# Side-chain choices for a minibinder against a phosphotransferase IIB component

The target is the mannose/fructose/N-acetylgalactosamine-specific phosphotransferase system component IIB from Desulfomonile tiedjei: MPIVLVRVDERLIHGQVLEGWVPSTRAEELFIANDALADDLIQQEILSSAVPFSVKVVIDSVDRIASLLMRENERDVRRMILVDNPLDALRLKKLGVNFDRLNLGNLTANSAVASLSRSVILGNDSLRALLNIVEEGVRVHIQSVPFEKSVDFCEVCDCLPEER

The starting design is a 70-residue minibinder: GYEEWAEEKLAELEEIAAKSGDPDAEKLVNMFRQDAEKNAKLYTDPPTQRMALAFGEFLFQAIKKRLLAN

Structure prediction before any mutation:
């Protein structure tokens, strides 16, 4: 079973994820790849307790999540991955995690260089990471909840389509 | 609606936290407060508000249980 969703969401676990994306993807395992959260046991405990019993949650550093996914790639299990920024999605891709689609759900920036939707505002580092992700062959789409229309990142970001 | 529900639940958590012996009480209340503030700011449509309410209720109960255990 392939990875059914990789999502950038600065809030990580919240209502859109647990009530929208997990059910709509039928995810059986939810991986939260985040270096800071890997060391925050109190937040891990609270966030894990909010996840339905039917979904296995794994919270760890980006490197350890990548290692786990690569080691267990042959399992027939529907997996969903959350990162809180695009640089960590790029890290997963560079570490060999196999995905060809990335969802942009929630992302803000202190020094915005692009506003792609109400919930997706990019700073310079995030924009550069997303451009690199596209260069890795990953199709990036903006979609906050499953019942919204999906918008292709490359169609709304002038810096990509205009280079051709 | 969602904002009224969240304000009521936040006030309840704040009262419980004031009496709790949990050293992380303020952090726990802040987890709920931040979720509520983000939802009120970004999501005004009914289907998305239902998702926020469902998670908010779960989060409220988890934090409350932790605070009352101490």
């Amino acid at each position: 079973m392939p990875i059914v969703l990789v999502r950038v969401d600065e809030r990580l676990i919240h209502g859109q994820v647990l009530e929208g994306w997990v059910p709509s993807t039928r995810a059986e395992e939810l991986f939260i790849a985040n270096d800071a959260l890997a060391d925050d046991l109190i937040q891990q405990e609270i966030l894990s307790s909010a996840v339905p019993f039917s979904v296995k949650v794994v919270i760890d550093s980006v490197d350890r999540i990548a290692s786990l996914l690569m080691r267990e790639n042959e399992r027939d299990v529907r997996r969903m991955i959350l990162v809180d920024n695009p640089l960590d999605a790029l890290r997963l891709k560079k570490l060999g995690v196999n995905f060809d689609r990335l969802n942009l759900g929630n992302l803000t920036a202190n020094s915005a260089v692009a506003s792609l939707s109400r919930s997706v505002i990019l700073g310079n580092d995030s924009l550069r990471a997303l451009l690199n992700i596209v260069e890795e062959g990953v199709r990036v789409h903006i979609q906050s909840v499953p019942f919204e229309k999906s918008v292709d990142f490359c169609e709304v970001c002038d810096c990509l389509p205009e280079e051709r | 609606g969602y904002e009224e529900w969240a304000e009521e639940k936040l006030a309840e958590l704040e009262e419980i936290a004031a009496k709790s012996g949990d050293p992380d009480a303020e952090k726990l209340v802040n987890m709920f407060r931040q979720d509520a503030e983000k939802n009120a700011k970004l999501y005004t449509d009914p289907p998305t508000q239902r998702m926020a309410l469902a998670f908010g209720e779960f989060l409220f109960q988890a934090i409350k249980k932790r605070l009352l255990a101490n």

The site combines a largely nonpolar surface, including target Ile13, Leu18, Ile46, Leu47 and Ala50, with several charged residues. Binder Met31 on helix 2 and Met51, Phe55 and Phe58 on helix 3 supply much of the packing. Binder Lys27, Asp35, Lys38 and Arg66 form salt bridges with target Asp40, Arg11, Glu10 and Glu45, respectively.

Every structure and outcome here is computed, and none is measured. Each mutant is built from and compared with the best design so far, called the reference.

1. Is the D45W mutant predicted to be a stronger binder? Yes, stronger, and it becomes the reference. At the start of binder helix 3, Asp45 only grazes target Phe147, whereas tryptophan rests against both Phe147 and Glu148. A broad ring probably suits this aromatic neighbour better than a small carboxylate, although contacts also shift elsewhere and the benefit may depend on context.

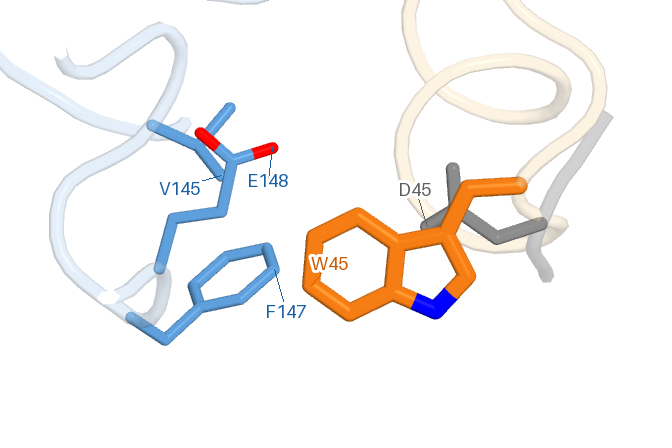
D45W is shown with the old side chain in gray, the new one in orange, and target Val145, Phe147 and Glu148 in blue. In every panel, a dashed line is a polar contact in that particular model; the description keeps to bonds found in a majority of the models.

2. Does L28A make this a weaker binder of the target? Yes, it is predicted to be weaker, so leucine stays. On binder helix 2, Leu28 only brushes target Ile42 and Ile46, and alanine keeps no lasting contact. Even light nonpolar contact may be useful here, or leucine may help support the binder's fold.

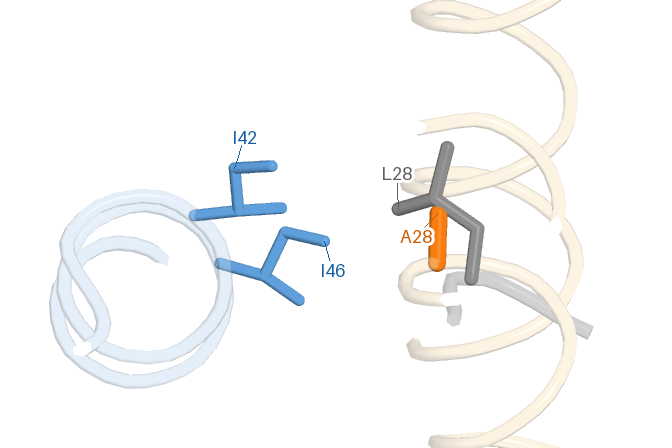
L28A is shown with target Ile42 and Ile46.

3. Could L59N weaken the interaction with the target? Yes, the predicted loss is large, and the mutation is dropped. Leu59 on binder helix 3 hardly reaches target Ile46, yet with asparagine the binder cannot be placed reliably on the target. So faint a contact does not explain the result; perhaps leucine holds the helices together in a way that a polar amide cannot.

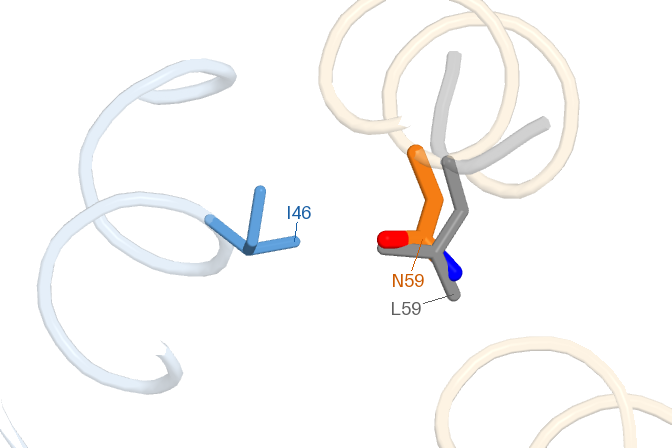
L59N is shown with target Ile46.

4. Is the F55H mutant expected to bind more strongly? No, more weakly, and the reference stands. Phe55 on binder helix 3 lies against target Ile13, His14 and Leu18. Histidine keeps His14 and Leu18 and adds Gly15, but loses Ile13. Its smaller, more polar ring probably fills this largely nonpolar patch less well.

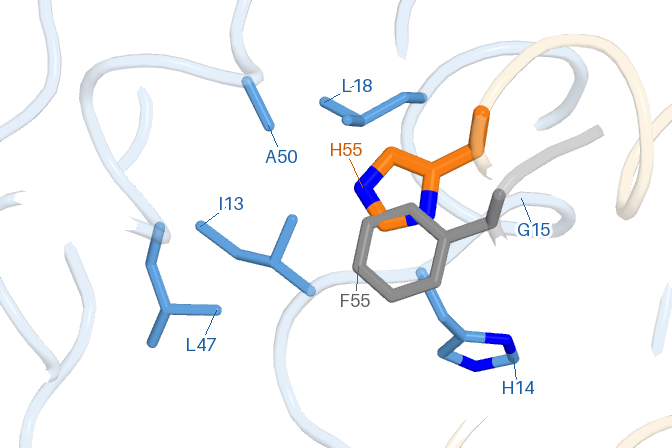
F55H is shown among target Ile13, His14, Gly15, Leu18, Leu47 and Ala50.

5. Do L42V, A54P and F55Q together make a weaker binder? Yes, predicted binding is much weaker, and none is kept. Binder loop residue 42 moves from target Ser119 to Thr108. On helix 3, Pro54 loses alanine's faint contact with target Glu19, while Gln55 exchanges the ring's packing for a hydrogen bond between its backbone and that of target Gly15. Proline may distort the helix and losing the ring may be costly, but their effects cannot be separated.

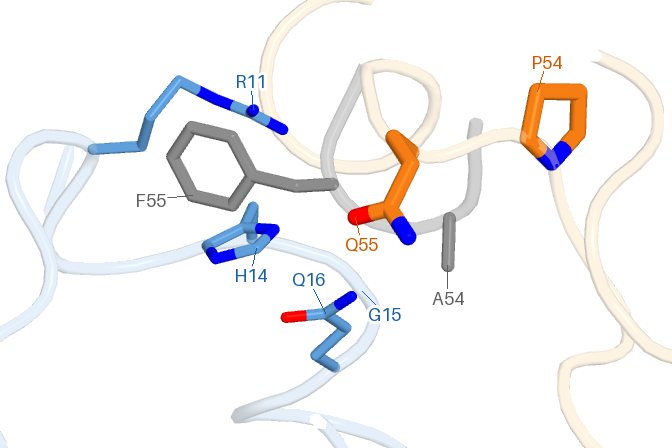
F55Q and A54P are shown with target Arg11, His14, Gly15 and Gln16, with the old binder laid onto the new pose.

6. Could F58R weaken the interaction? That is unlikely: it is predicted to strengthen it greatly, and this mutant becomes the reference. Phe58 on binder helix 3 touches target Ser49 and Ala50, whereas arginine lies along Ala50 and Pro52. Elsewhere, binder Asp35 regains its salt bridge with target Arg11. Arginine offers both a flexible nonpolar stem and a charge that may suit nearby target Glu19, though the contacts do not fully explain so large a gain.

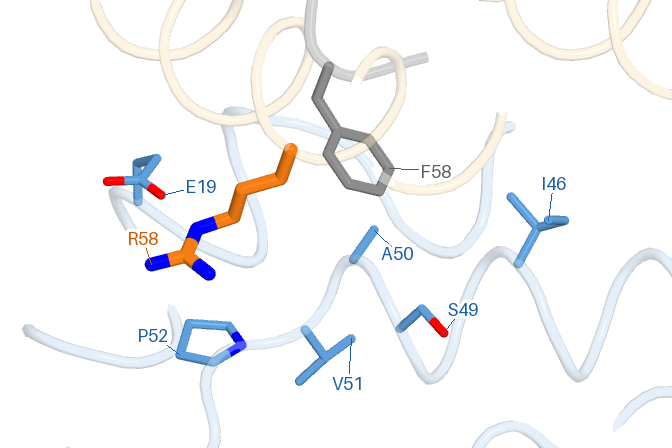
F58R is shown with target Glu19, Ile46, Ser49, Ala50, Val51 and Pro52.

7. Is the R58I mutant a stronger binder? No, it is modelled as much weaker, so arginine remains. Isoleucine at this helix 3 position still touches target Ala50 but loses Pro52, and binder Met31, Met51 and Ala62 also lose contacts. New hydrogen bonds from binder Tyr43 to target Arg11 and Gln16 do not compensate. Besides lacking the charge, isoleucine branches close to the backbone and may fit awkwardly here.

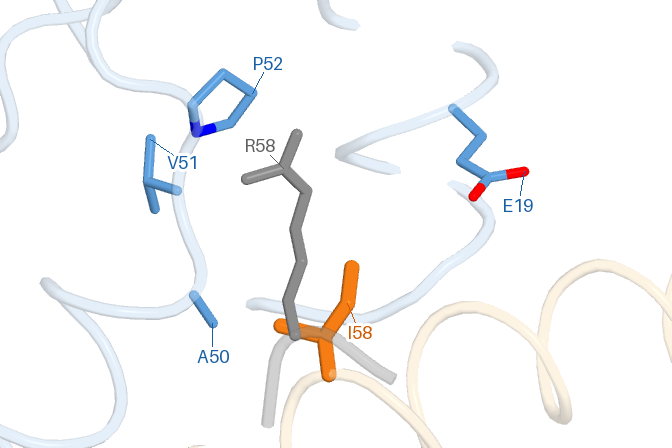
R58I is shown with target Glu19, Ala50, Val51 and Pro52.

8. Do I16L, N39S and R50E make this a weaker binder? No, predicted binding is about unchanged, and the reference stays. Binder positions 16 on helix 1 and 50 on helix 3 have no persistent target contact before or after. On helix 2, serine preserves the hydrogen bond from Asn39 to target Arg11, suggesting that another small polar side chain can do the same job.

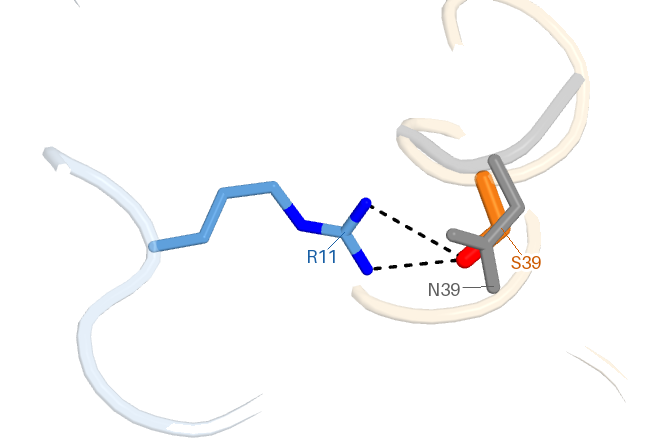
N39S is shown with target Arg11.

9. Could K38D weaken the interaction? Probably not: it is predicted to stay similar, and this mutant is not adopted. Lys38 on binder helix 2 pairs with target Glu10 while leaning against Arg11. Aspartate stays against Arg11 and makes its salt bridge there instead. With opposite charges adjacent on the target, reversing the binder's charge apparently just changes partners.

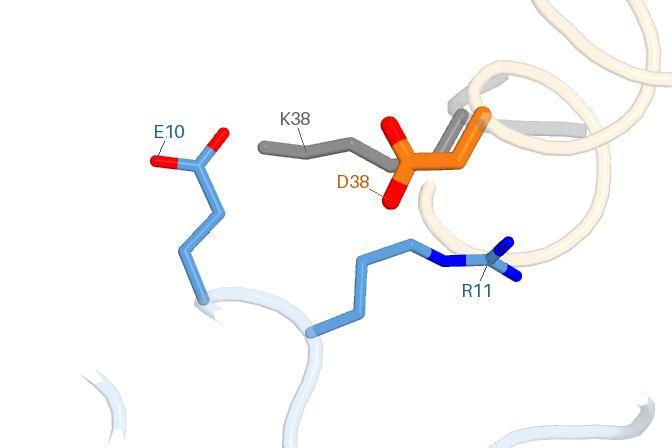
K38D is shown with target Glu10 and Arg11.

10. Is the F55W mutant predicted to bind more strongly? No, about as well, so phenylalanine is retained. Tryptophan keeps this helix 3 position's contacts with target Ile13, His14, Gly15 and Leu18 and extends to Leu47 and Ala50. Meanwhile, binder Met31 loses target Leu47 and binder Met51 loses target Gly20. The patch seems to accept a larger aromatic ring, with gains there perhaps offset nearby.

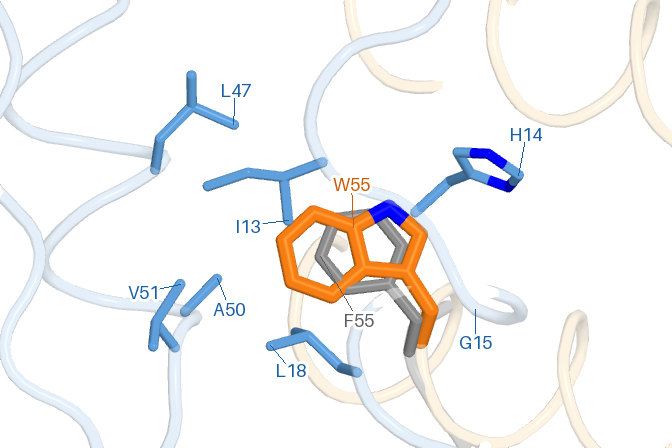
F55W is shown among target Ile13, His14, Gly15, Leu18, Leu47, Ala50 and Val51.

11. Does T44V make this a weaker binder? No, computed binding is essentially unchanged, and the reference stands. Neither threonine nor valine at this binder loop position makes a lasting contact with the target. They are similar in size and shape, so replacing a hydroxyl with a methyl group probably changes little at the interface.

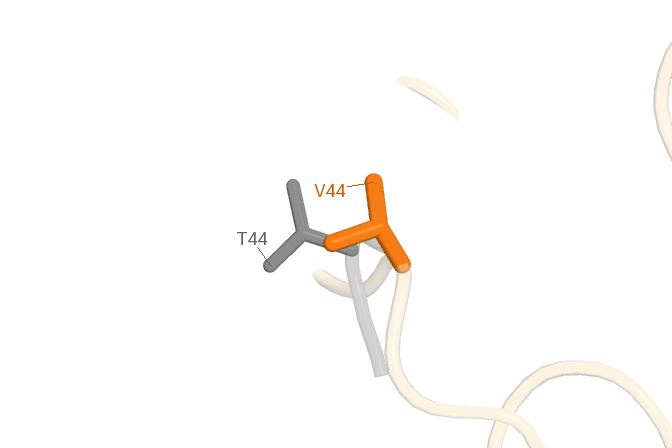
T44V is shown with no target residue close enough to draw.

12. Could K38R, L42Y and Y43W together weaken the interaction? It is predicted to stay similar, and none is carried forward. On binder helix 2, Arg38 gives up the salt bridge with target Glu10 and puts a positive charge beside target Arg11. In the binder loop, Tyr42 loses leucine's slight contact with that arginine, while Trp43 reaches target Gln16, Ser119 and Ser144, where tyrosine had no steady partner. Added packing may offset poorer charge pairing.

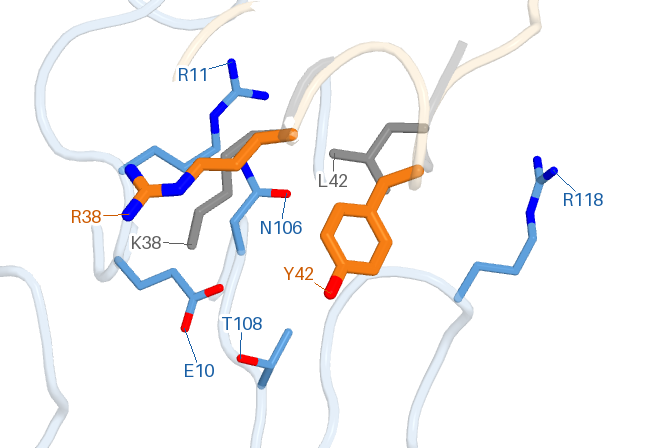
K38R and L42Y are shown with target Glu10, Arg11, Asn106, Thr108 and Arg118.

13. Is the mutant with K38D, W45D and R58G a stronger binder? No, it is expected to bind about as well, leaving the reference in place. Binder Asp38 again pairs with target Arg11. Asp45 trades tryptophan's packing against target Val145 for a glancing contact with Phe147, and Gly58 scarcely reaches target Ala50. Removing two previously helpful side chains costs surprisingly little. New contacts from binder Tyr43 and Thr48 to target Gln16 may compensate; in any case, neither Trp45 nor Arg58 appears essential in every setting.

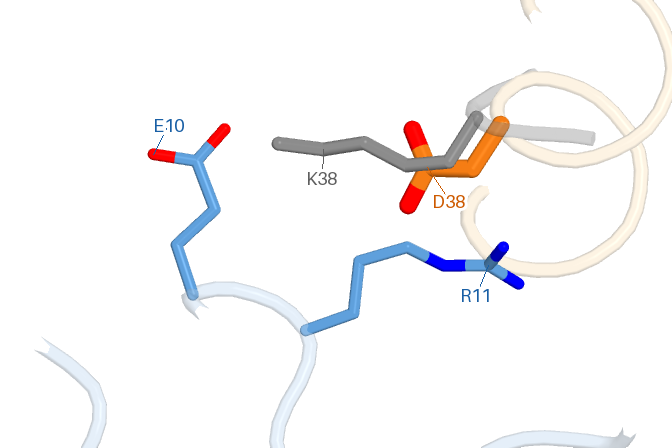
K38D is shown beside target Glu10 and Arg11.

14. Do L42Y, F55M and A62M make a weaker binder? Yes, much weaker by prediction, and all are discarded. Binder loop residue 42 shifts from grazing target Arg11 to resting on Ser119. On helix 3, Met55 gains target Ala50 but loses Ile13, while Met62 adds target Ile46 to alanine's contact with Ser49. Losing the ring at 55 or crowding at 62 could be responsible, but this mutant isolates neither.

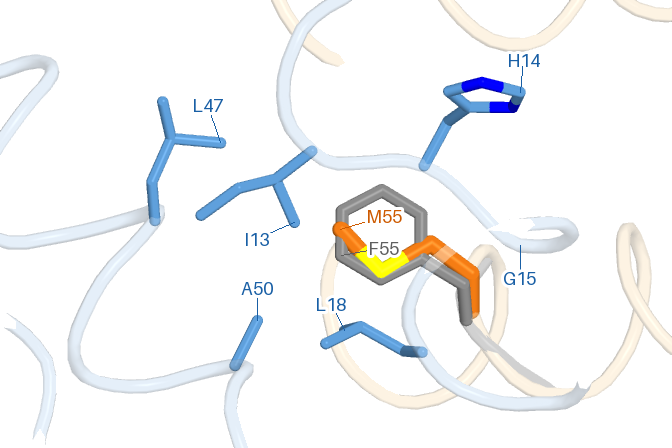
F55M is shown among target Ile13, His14, Gly15, Leu18, Leu47 and Ala50.

15. Could N39D weaken the interaction? That is unlikely: modelled binding stays similar, and asparagine remains. On binder helix 2, the hydrogen bond to target Arg11 becomes a salt bridge. However, binder Lys38 loses its bridge to target Glu10, and binder Met31 and Met51 lose some packing, so the gains and losses may cancel.

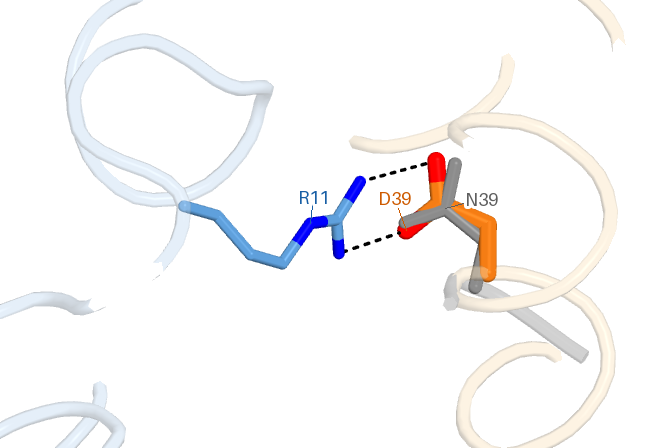
N39D is shown with target Arg11.

16. Is the mutant with K38D, T44N and P47E predicted to be a stronger binder? Yes, stronger, and it becomes the reference. Binder residue 38 switches its salt bridge from target Glu10 to Arg11. Where Thr44 and Pro47 had no steady contact, loop residue Asn44 hydrogen-bonds to target Glu148 and helix 3 residue Glu47 lies against target Phe147. Binder Tyr43 also engages target Arg118 and Glu148. Since K38D alone changes little, the gain probably involves one or both of the other mutations, possibly in concert with it.

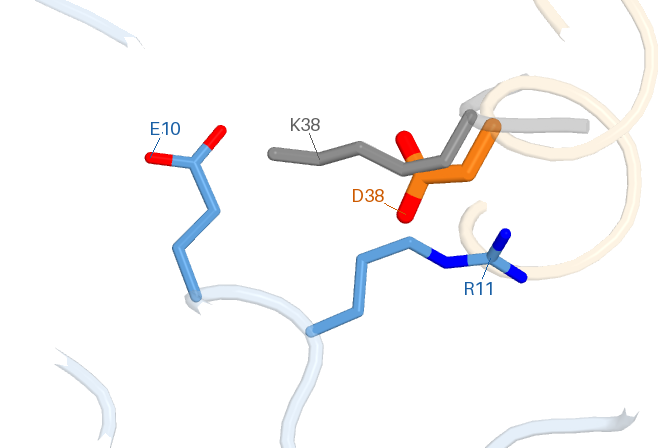
K38D is shown next to target Glu10 and Arg11.

The best design overall carries K38D, T44N, D45W, P47E and F58R. Its interface is confidently modelled, and it is predicted to bind much more strongly than the starting design: GYEEWAEEKLAELEEIAAKSGDPDAEKLVNMFRQDAEDNAKLYNWPETQRMALAFGERLFQAIKKRLLAN

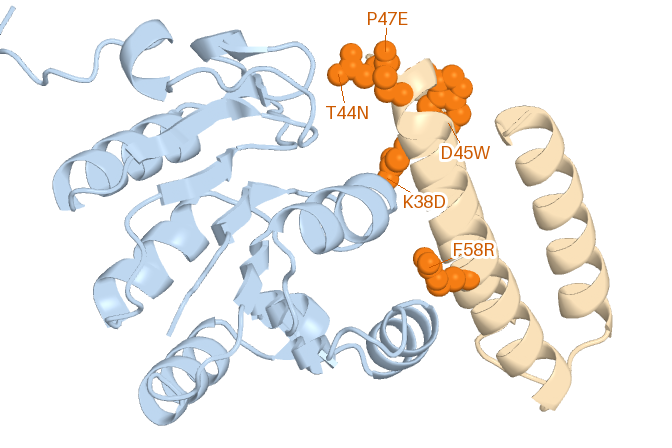
The whole final complex is shown with the target in pale blue, the binder in pale orange, and side chains that differ from the start as orange spheres.

What, then, does this target want from a binder? The predictions favor a large aromatic side chain at binder position 55, phenylalanine or tryptophan, against target Ile13, His14, Gly15 and Leu18. Around it, binder Leu28, Met31 and Met51 supply nonpolar packing. Arginine is favored at 58, where in the final design it covers target Ala50 and Pro52 and pairs with Glu19, and tryptophan is favored at 45, though both benefits depend on context.

Among the polar contacts, the predictions favor the combination of binder Asp38, Asn44 and Glu47, facing target Arg11, Glu148 and Phe147. Position 38 also accepts lysine, and position 39 accepts small polar partners for target Arg11. The salt bridges from binder Lys27, Asp35 and Arg66 are present in the final design but untested by mutation. The changes to avoid are alanine at 28, histidine at 55, isoleucine at 58 and asparagine at 59, where leucine seems important despite scarcely meeting the target. Proline at 54, glutamine or methionine at 55 and methionine at 62 are also suspect, although they are tested only in combinations.